The target was a SUKH-4 immunity protein of a toxin-antitoxin system from Streptosporangiaceae, possibly a single domain of it. Its site was made mostly of loops, with some strand and helix, and mixed aromatic and charged side chains. The binder was a helical miniprotein of 81 residues. All structures and binding effects here were model predictions, and experiments might show something different.

Target sequence: MTRATAQDFLWWEDFQSSLGISGFCFTLVAGLQPAEVLQRLAVNPDEPLQAEGYIEVGPAEGGSVIVEPAGYMGIMRDAVRPLSAGTVLASVHNNIDQHARFIYAADGKVITGLDPMFPDEPRWGAEPDRLLPDLEDLGLADEFDEDEEWQEPGEQFVEAALALAERCTGIRLTPEQVRGPLPYAASVAHLYEGRGGRPPALAC

Starting binder: MRSAIEIYSSLEDEDPSREEYEELLEFVKKKAERQAEILSKKGYDTSSHTRFIKDAEGSFQRSSDDNFEEFLEVIDEYLSR

In silico complex, binder last:
Amino acid sequence: MTRATAQDFLWWEDFQSSLGISGFCFTLVAGLQPAEVLQRLAVNPDEPLQAEGYIEVGPAEGGSVIVEPAGYMGIMRDAVRPLSAGTVLASVHNNIDQHARFIYAADGKVITGLDPMFPDEPRWGAEPDRLLPDLEDLGLADEFDEDEEWQEPGEQFVEAALALAERCTGIRLTPEQVRGPLPYAASVAHLYEGRGGRPPALAC
Amino acid sequence: MRSAIEIYSSLEDEDPSREEYEELLEFVKKKAERQAEILSKKGYDTSSHTRFIKDAEGSFQRSSDDNFEEFLEVIDEYLSR
Repeated sequence: MTRATAQDFLWWEDFQSSLGISGFCFTLVAGLQPAEVLQRLAVNPDEPLQAEGYIEVGPAEGGSVIVEPAGYMGIMRDAVRPLSAGTVLASVHNNIDQHARFIYAADGKVITGLDPMFPDEPRWGAEPDRLLPDLEDLGLADEFDEDEEWQEPGEQFVEAALALAERCTGIRLTPEQVRGPLPYAASVAHLYEGRGGRPPALAC
Repeated sequence: MRSAIEIYSSLEDEDPSREEYEELLEFVKKKAERQAEILSKKGYDTSSHTRFIKDAEGSFQRSSDDNFEEFLEVIDEYLSR
């Protein structure tokens, strides 16, 4: 089997008591090197690095990885659209309030968004069911049964979402990349300002 | 009938009915309750989720059939956390 599964990401268990509590966003961008990622995010290289909007960017086989401790830039329209222009992107996010989000975008458009913690919730995007075979294979397509009550989230929903991100982008996130530091650090505080200062609730 | 996610994303073909907005209310309340249960089992504070549920219910009750702007703003703020 060459397709990624949750078993390929069991190292995530080591981060459950840190990033798994405090929050994270991991964004994988196919076909772009880190310098192009930073350019598309309109990062000013002359501005001092600051804690607000802090991100790290590094190269990966097939593209780039963006790591955001406690951030959510990777699910914001103003980041997702330029980063996915001419390519594909996948973001995996959760935060301290337990808002979990997976975004798959291509060619400047969100294709599929979903909550990997609560896979019985409706999906969104231009093609909400595009990933359905992969979602079923990874345990992220739990269909609501009218007779069923509430279902608990799977213990490995992050691992499954990271596998889905690899299936979408061809890029595998590694524990070394999460632990960091990655070669590039920047601030995207400008993306958090104005009407876009919070993650888009749903469709980007 | 459109799903709560579709209603919130402002599909432009026609305005949602009050029944559709009520379905959105029930969806977001259920979501907040599930998130709060996870946090509560881990010993974390859930007062922000309880406050959201109260605000969502209140803004929905204050809405007339042709104006749900306050309600949608409350939902947007919560789902954008």

The binder's second helix lay across the target's Gln98, Phe118 and Trp150, beside the acidic Asp115, Asp120 and Glu121. Its first helix reached the target's Pro122, Trp124 and Leu202, and its C-terminal backbone hydrogen-bonded to the strand residues Asn95, His99 and Arg101. Each variant was built on, and compared with, the best design so far, the incumbent.

The first variant modeled was Phe27Arg/Arg34Trp, and it appeared to impair binding. In the binder's second helix, Arg34 had formed salt bridges with the target's Asp120 and Glu121 and a hydrogen bond to the Gln151 backbone. Tryptophan kept the packing against Phe118 and Trp150 but lost those polar links. Position 27 traded contact with Glu121 for a salt bridge to Asp120, which apparently did not compensate.

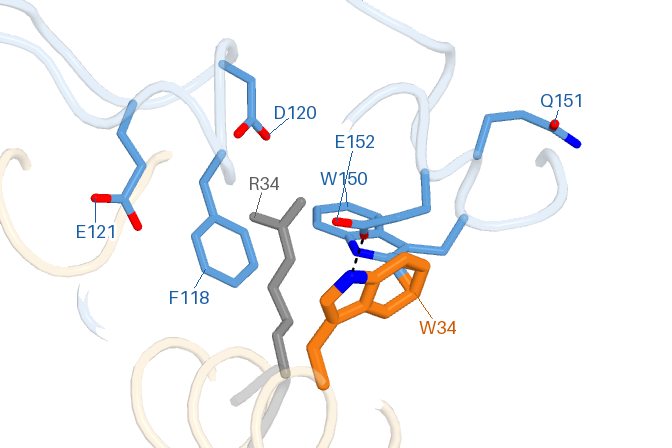
Arg34Trp near the target's Phe118, Asp120, Glu121 and Trp150, with the old side chain gray, the new one orange and target residues blue. Each close-up shows one of several predicted models, with close polar atoms joined by dashes; the text follows the consensus of the predictions, so the two can differ.

With Tyr8Phe/Phe27Trp, predicted binding went down. On the first helix, the binder's Tyr8 had rested against the target's Ala201 and Leu202, and phenylalanine retained only Leu202. Trp27, despite its larger ring, merely grazed the target's Glu121 and Pro122. Either loss of packing could have been responsible.

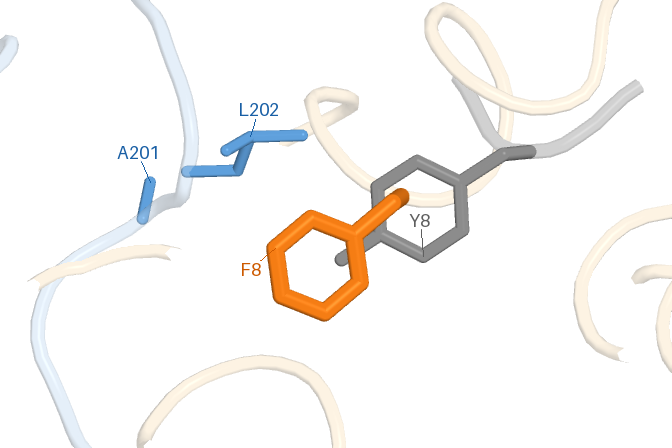
Tyr8Phe beside the target's Ala201 and Leu202.

Phe27Met/Leu39Phe appeared detrimental to binding in the model. Methionine made no lasting contact where the binder's Phe27 had met the target's Glu121. Farther along the second helix, Phe39 leaned on the target's Gln98 as leucine had, so its extra bulk found no new partner. The binder also shifted, which further obscured the cause.

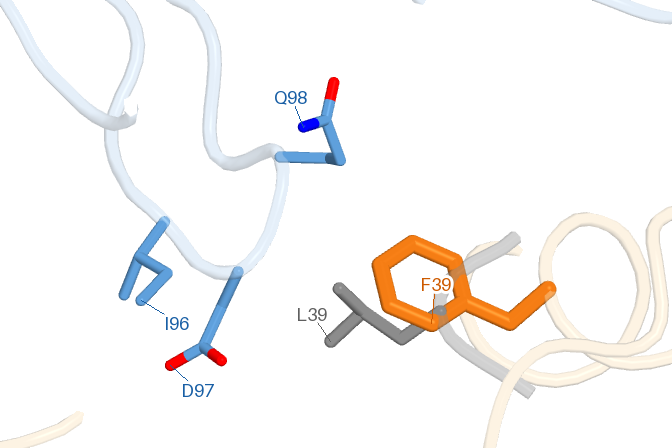
Leu39Phe by the target's Ile96, Asp97 and Gln98.

Arg34Leu/Leu39Tyr was modeled next, and it appeared to impair binding severely. The binder could not be placed reliably, so there were no new contacts to read. Leucine could not supply the charge that the binder's Arg34 had offered the target's Asp120 and Glu121, though the tyrosine, replacing a leucine against Gln98, may also have contributed.

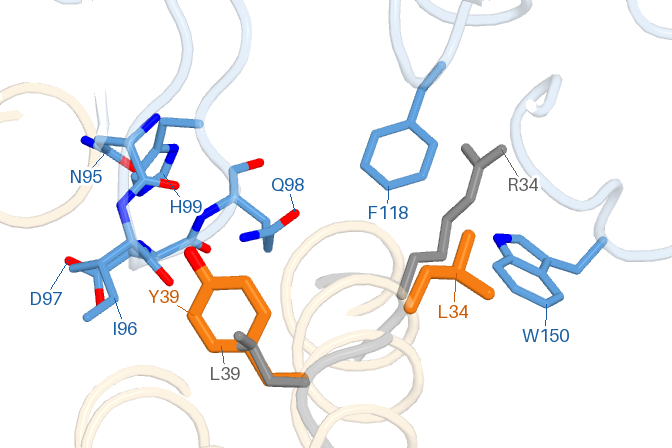
Arg34Leu/Leu39Tyr laid onto the earlier design's pose, with the target's Gln98, Phe118 and Trp150.

For Lys31Tyr/Arg81Lys, predicted binding fell sharply. Again the placement was uncertain. The binder's Lys31, in the second helix, had paired with the target's Asp115 and Glu121, whereas its terminal Arg81 had bonded to Asn95 through the backbone. Removing the charge at 31 seemed the likelier culprit, but neither mutation was tested alone.

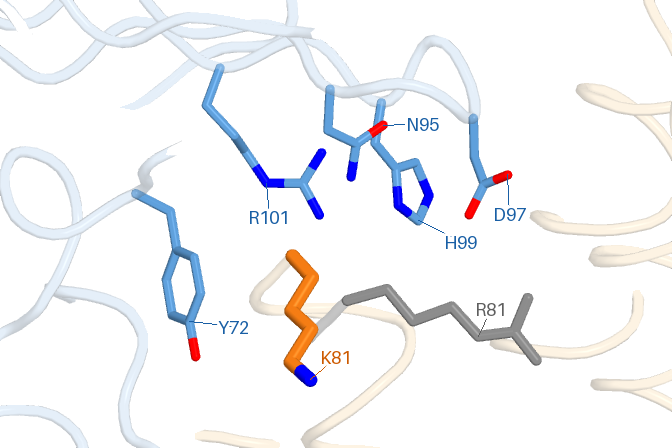
Arg81Lys near the target's Tyr72, Asn95, Asp97, His99 and Arg101.

Glu77Met/Leu79Val appeared beneficial to predicted binding and became the incumbent. Both positions lay in the binder's fourth helix. Glu77 had only brushed the target's Arg198, and methionine found no stable partner. Val79 kept the backbone hydrogen bond to the target's Arg101 but gave up leucine's contact with Ala201. These local changes did not explain the gain, which may have come from new links elsewhere, between the binder's Glu12 and the target's Arg195 and between the binder's Ser80 backbone and the target's Tyr72.

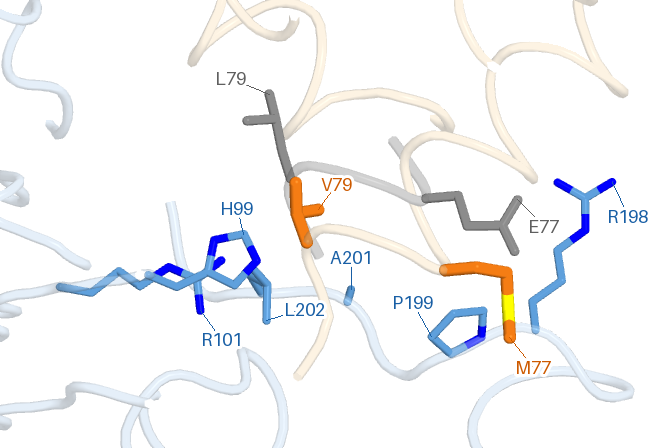
Glu77Met/Leu79Val with the target's His99, Arg101, Arg198 and Ala201.

Modeled on its own, Arg34Met appeared to weaken binding greatly. Methionine still lay against the target's Phe118 and Trp150, much as the arginine had, but the salt bridges to Asp120 and Glu121 and the hydrogen bond to Gln151 were gone. With the packing preserved, the result suggested that much of the arginine's value lay in its charged tip.

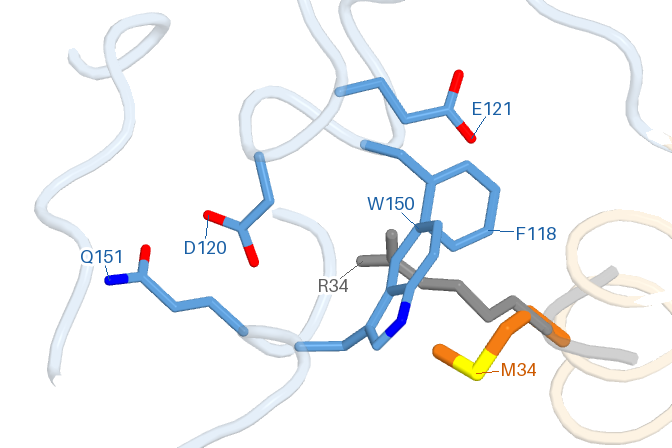
Arg34Met among the target's Phe118, Asp120, Glu121, Trp150 and Gln151.

With Gln35Ile, predicted binding went up, and the mutation was carried forward. The binder's Gln35, in the second helix, had hydrogen-bonded to the target's His99 and the Gln98 backbone. Isoleucine gave up those bonds and sat against Gln98, His99 and Phe118. The binder shifted, bringing its Pro122 contact back through Ile5 and setting its Ser9 against the target's Trp124. A buried amide must repay the cost of shedding water, so a nonpolar side chain plausibly suited this spot better.

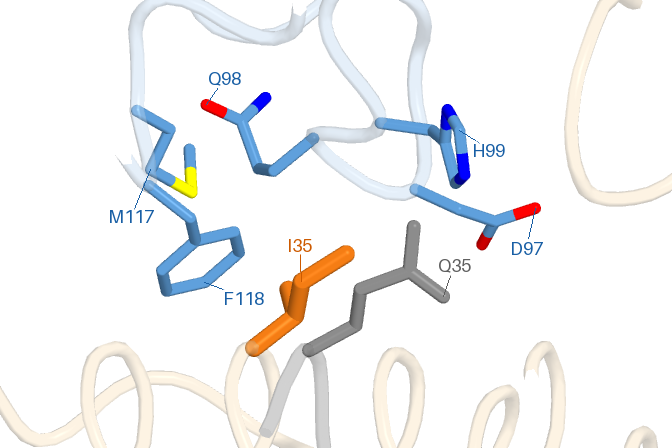
Gln35Ile against the target's Gln98, His99, Met117 and Phe118.

Leu39Gln/Glu73Val appeared harmful to binding in the prediction. Glutamine kept leucine's contact with the target's Gln98 but made no hydrogen bond to offset its polarity. In the binder's fourth helix, Val73 met the target's Arg198, where glutamate had hardly reached Pro199. The binder moved, and its first helix lost the contacts from Ser9 and Leu11 to the target's Trp124 and Leu202. The blame could not be divided between the mutations.

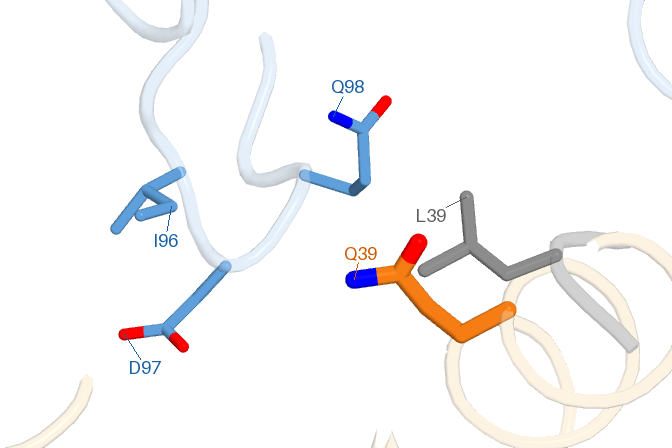
Leu39Gln beside the target's Ile96, Asp97 and Gln98.

The next variant modeled was Ile5Pro/Tyr78Phe, which appeared to enhance binding and became the incumbent. The binder's Pro5 covered the target's Pro122 and Trp124 as isoleucine had. Proline is well tolerated at the start of a helix and stacks readily on aromatic rings. In the fourth helix, Phe78 retained tyrosine's backbone bond to the target's Asn95 and its contact with Asp97, and added packing on His99. The binder's Lys31 also gained a hydrogen bond to His99. Either mutation, or both, could have helped.

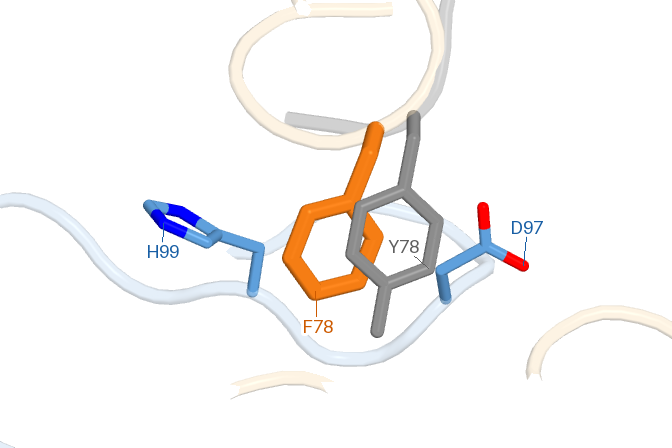
Tyr78Phe next to the target's Asp97 and His99.

With Asp15Trp, predicted binding dropped. The binder's Asp15, in the loop after the first helix, had formed a salt bridge with the target's Arg198. Tryptophan lay against Gly197 and Arg198 instead, and the hydrogen bonds from the binder's Lys31 and Val79 to the target's His99 disappeared. Charge pairing seemed to suit this loop better than a large ring did.

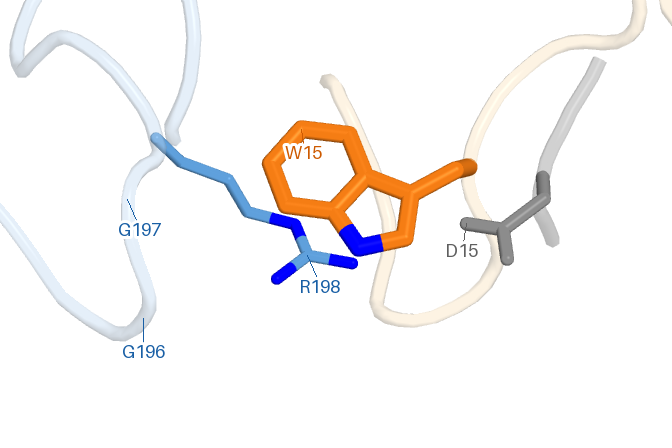
Asp15Trp by the target's Gly196, Gly197 and Arg198.

Arg34Leu, this time alone, appeared highly detrimental to modeled binding. No trustworthy placement emerged once the binder lost the arginine that had lain on the target's Phe118 and Trp150 and paired with Asp120 and Glu121. Leucine is both shorter and uncharged, and the result agreed with the earlier replacements in pointing to a need for reach and positive charge.

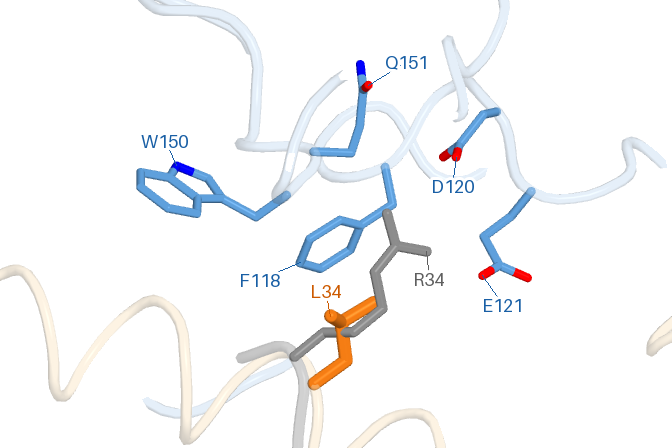
Arg34Leu with the target's Phe118, Asp120, Glu121, Trp150 and Gln151.

When Leu39Ala was modeled, it appeared to impair binding severely. Alanine no longer held contact with the target's Gln98, and a new hydrogen bond to that residue from the binder's Lys42 did not make up for it. The binder's Ser9 and Asp13 also lost the target's Trp124 and Arg77, respectively. Leucine's modest contact may therefore have helped seat the whole binder.

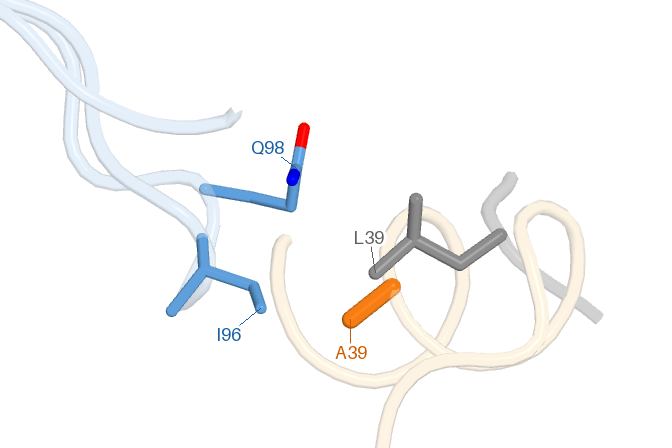
Leu39Ala near the target's Ile96 and Gln98.

For Tyr8Asn, predicted binding went down steeply. In the incumbent, the binder's Tyr8 rested on the target's Arg101 and Ala203, whereas the small, polar asparagine made no persistent contact. The binder shifted, and its Pro5 and Ser9 came away from the target's Pro122 and Trp124 patch. The tyrosine probably anchored the first helix.

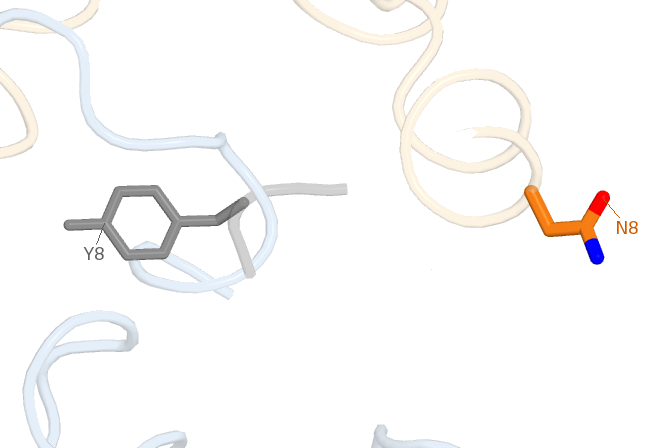
Tyr8Asn, with the old binder laid onto the new pose and no target residue close enough to draw.

Ser3Phe/Asp76Glu appeared strongly detrimental to predicted binding. Near the binder's N-terminus, Ser3 had touched the target's Pro122, and phenylalanine lost that contact. In the fourth helix, Asp76 had only skimmed the target's Tyr72, while the longer glutamate hydrogen-bonded to it and reached Pro200 and Leu202. The binder's Lys31 and Val79, however, lost their hydrogen bonds to the target's His99. These mixed changes did not clearly account for so large a fall.

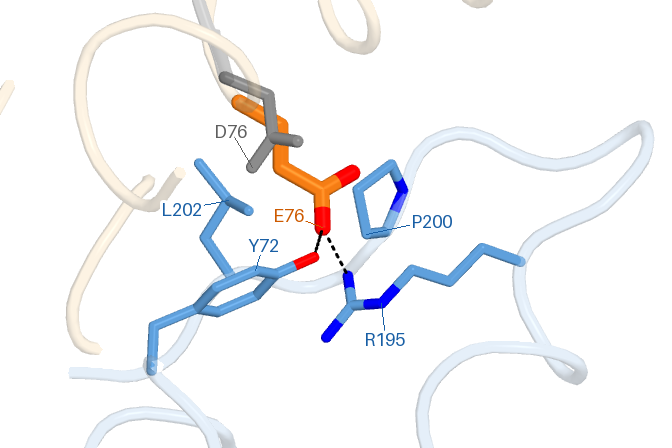
Asp76Glu with the target's Tyr72, Arg195, Pro200 and Leu202.

The model was then given Leu11Lys, which appeared to impair binding. This first-helix position was peripheral, with leucine just grazing the target's Arg198 and lysine just grazing Ala201. Farther off, the binder's Asp13 lost its salt bridge to the target's Arg77, and its Lys31 lost contact with His99. Added positive charge near the target's arginines may have been unfavorable, but the direct contacts gave no explanation.

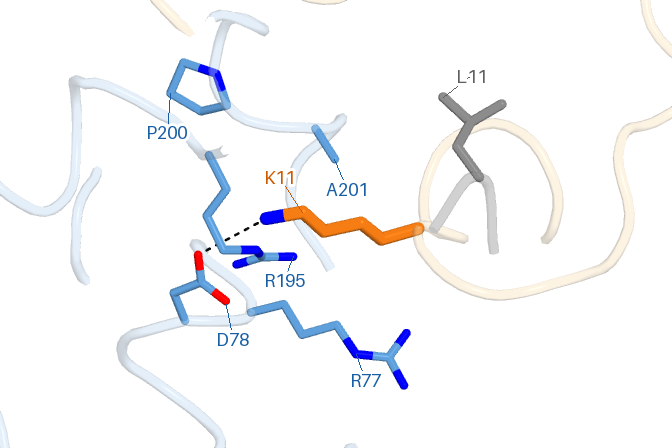
Leu11Lys near the target's Arg77, Asp78, Arg195, Pro200 and Ala201.

The best design overall was the Ile5Pro/Tyr78Phe variant, which also carried Gln35Ile and Glu77Met/Leu79Val. It was predicted to bind far better than the starting design, and its interface was modeled with confidence.

Final binder: MRSAPEIYSSLEDEDPSREEYEELLEFVKKKAERIAEILSKKGYDTSSHTRFIKDAEGSFQRSSDDNFEEFLEVIDMFVSR

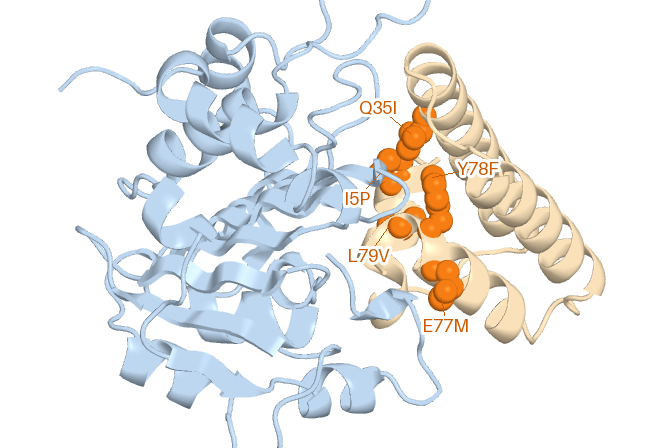
The whole final complex, with the target pale blue, the binder pale orange and the side chains that differ from the start as orange spheres.

For this target, the predictions favored a second helix that combined positive charge with nonpolar packing. The binder's Arg34 was the clearest requirement, lying on the target's Phe118 and Trp150 while pairing with Asp120 and Glu121. Lys31 served the target's Asp115 and Glu121, though its evidence came from a double mutation. Beside them, the model preferred isoleucine at binder position 35, against the target's Gln98, Met117 and Phe118, and leucine at 39, against Gln98. No variant that replaced the binder's Phe27 improved on it, but each carried another mutation.

Around that core, the predictions favored the binder's Tyr8 against the target's Arg101 and Ala203, and an acidic residue at binder position 15 facing Arg198. The best design also set its Glu12 and Asp13 against the target's Arg77, its Pro5 on Pro122 and Trp124, and its Phe78 and Val79 on His99, with the C-terminal backbone bonded to the target's strand residues. The changes to avoid in the binder, by these predictions, were neutralizing position 34, shrinking 8 or 39, putting lysine at 11, and trading the salt bridge at 15 for aromatic bulk.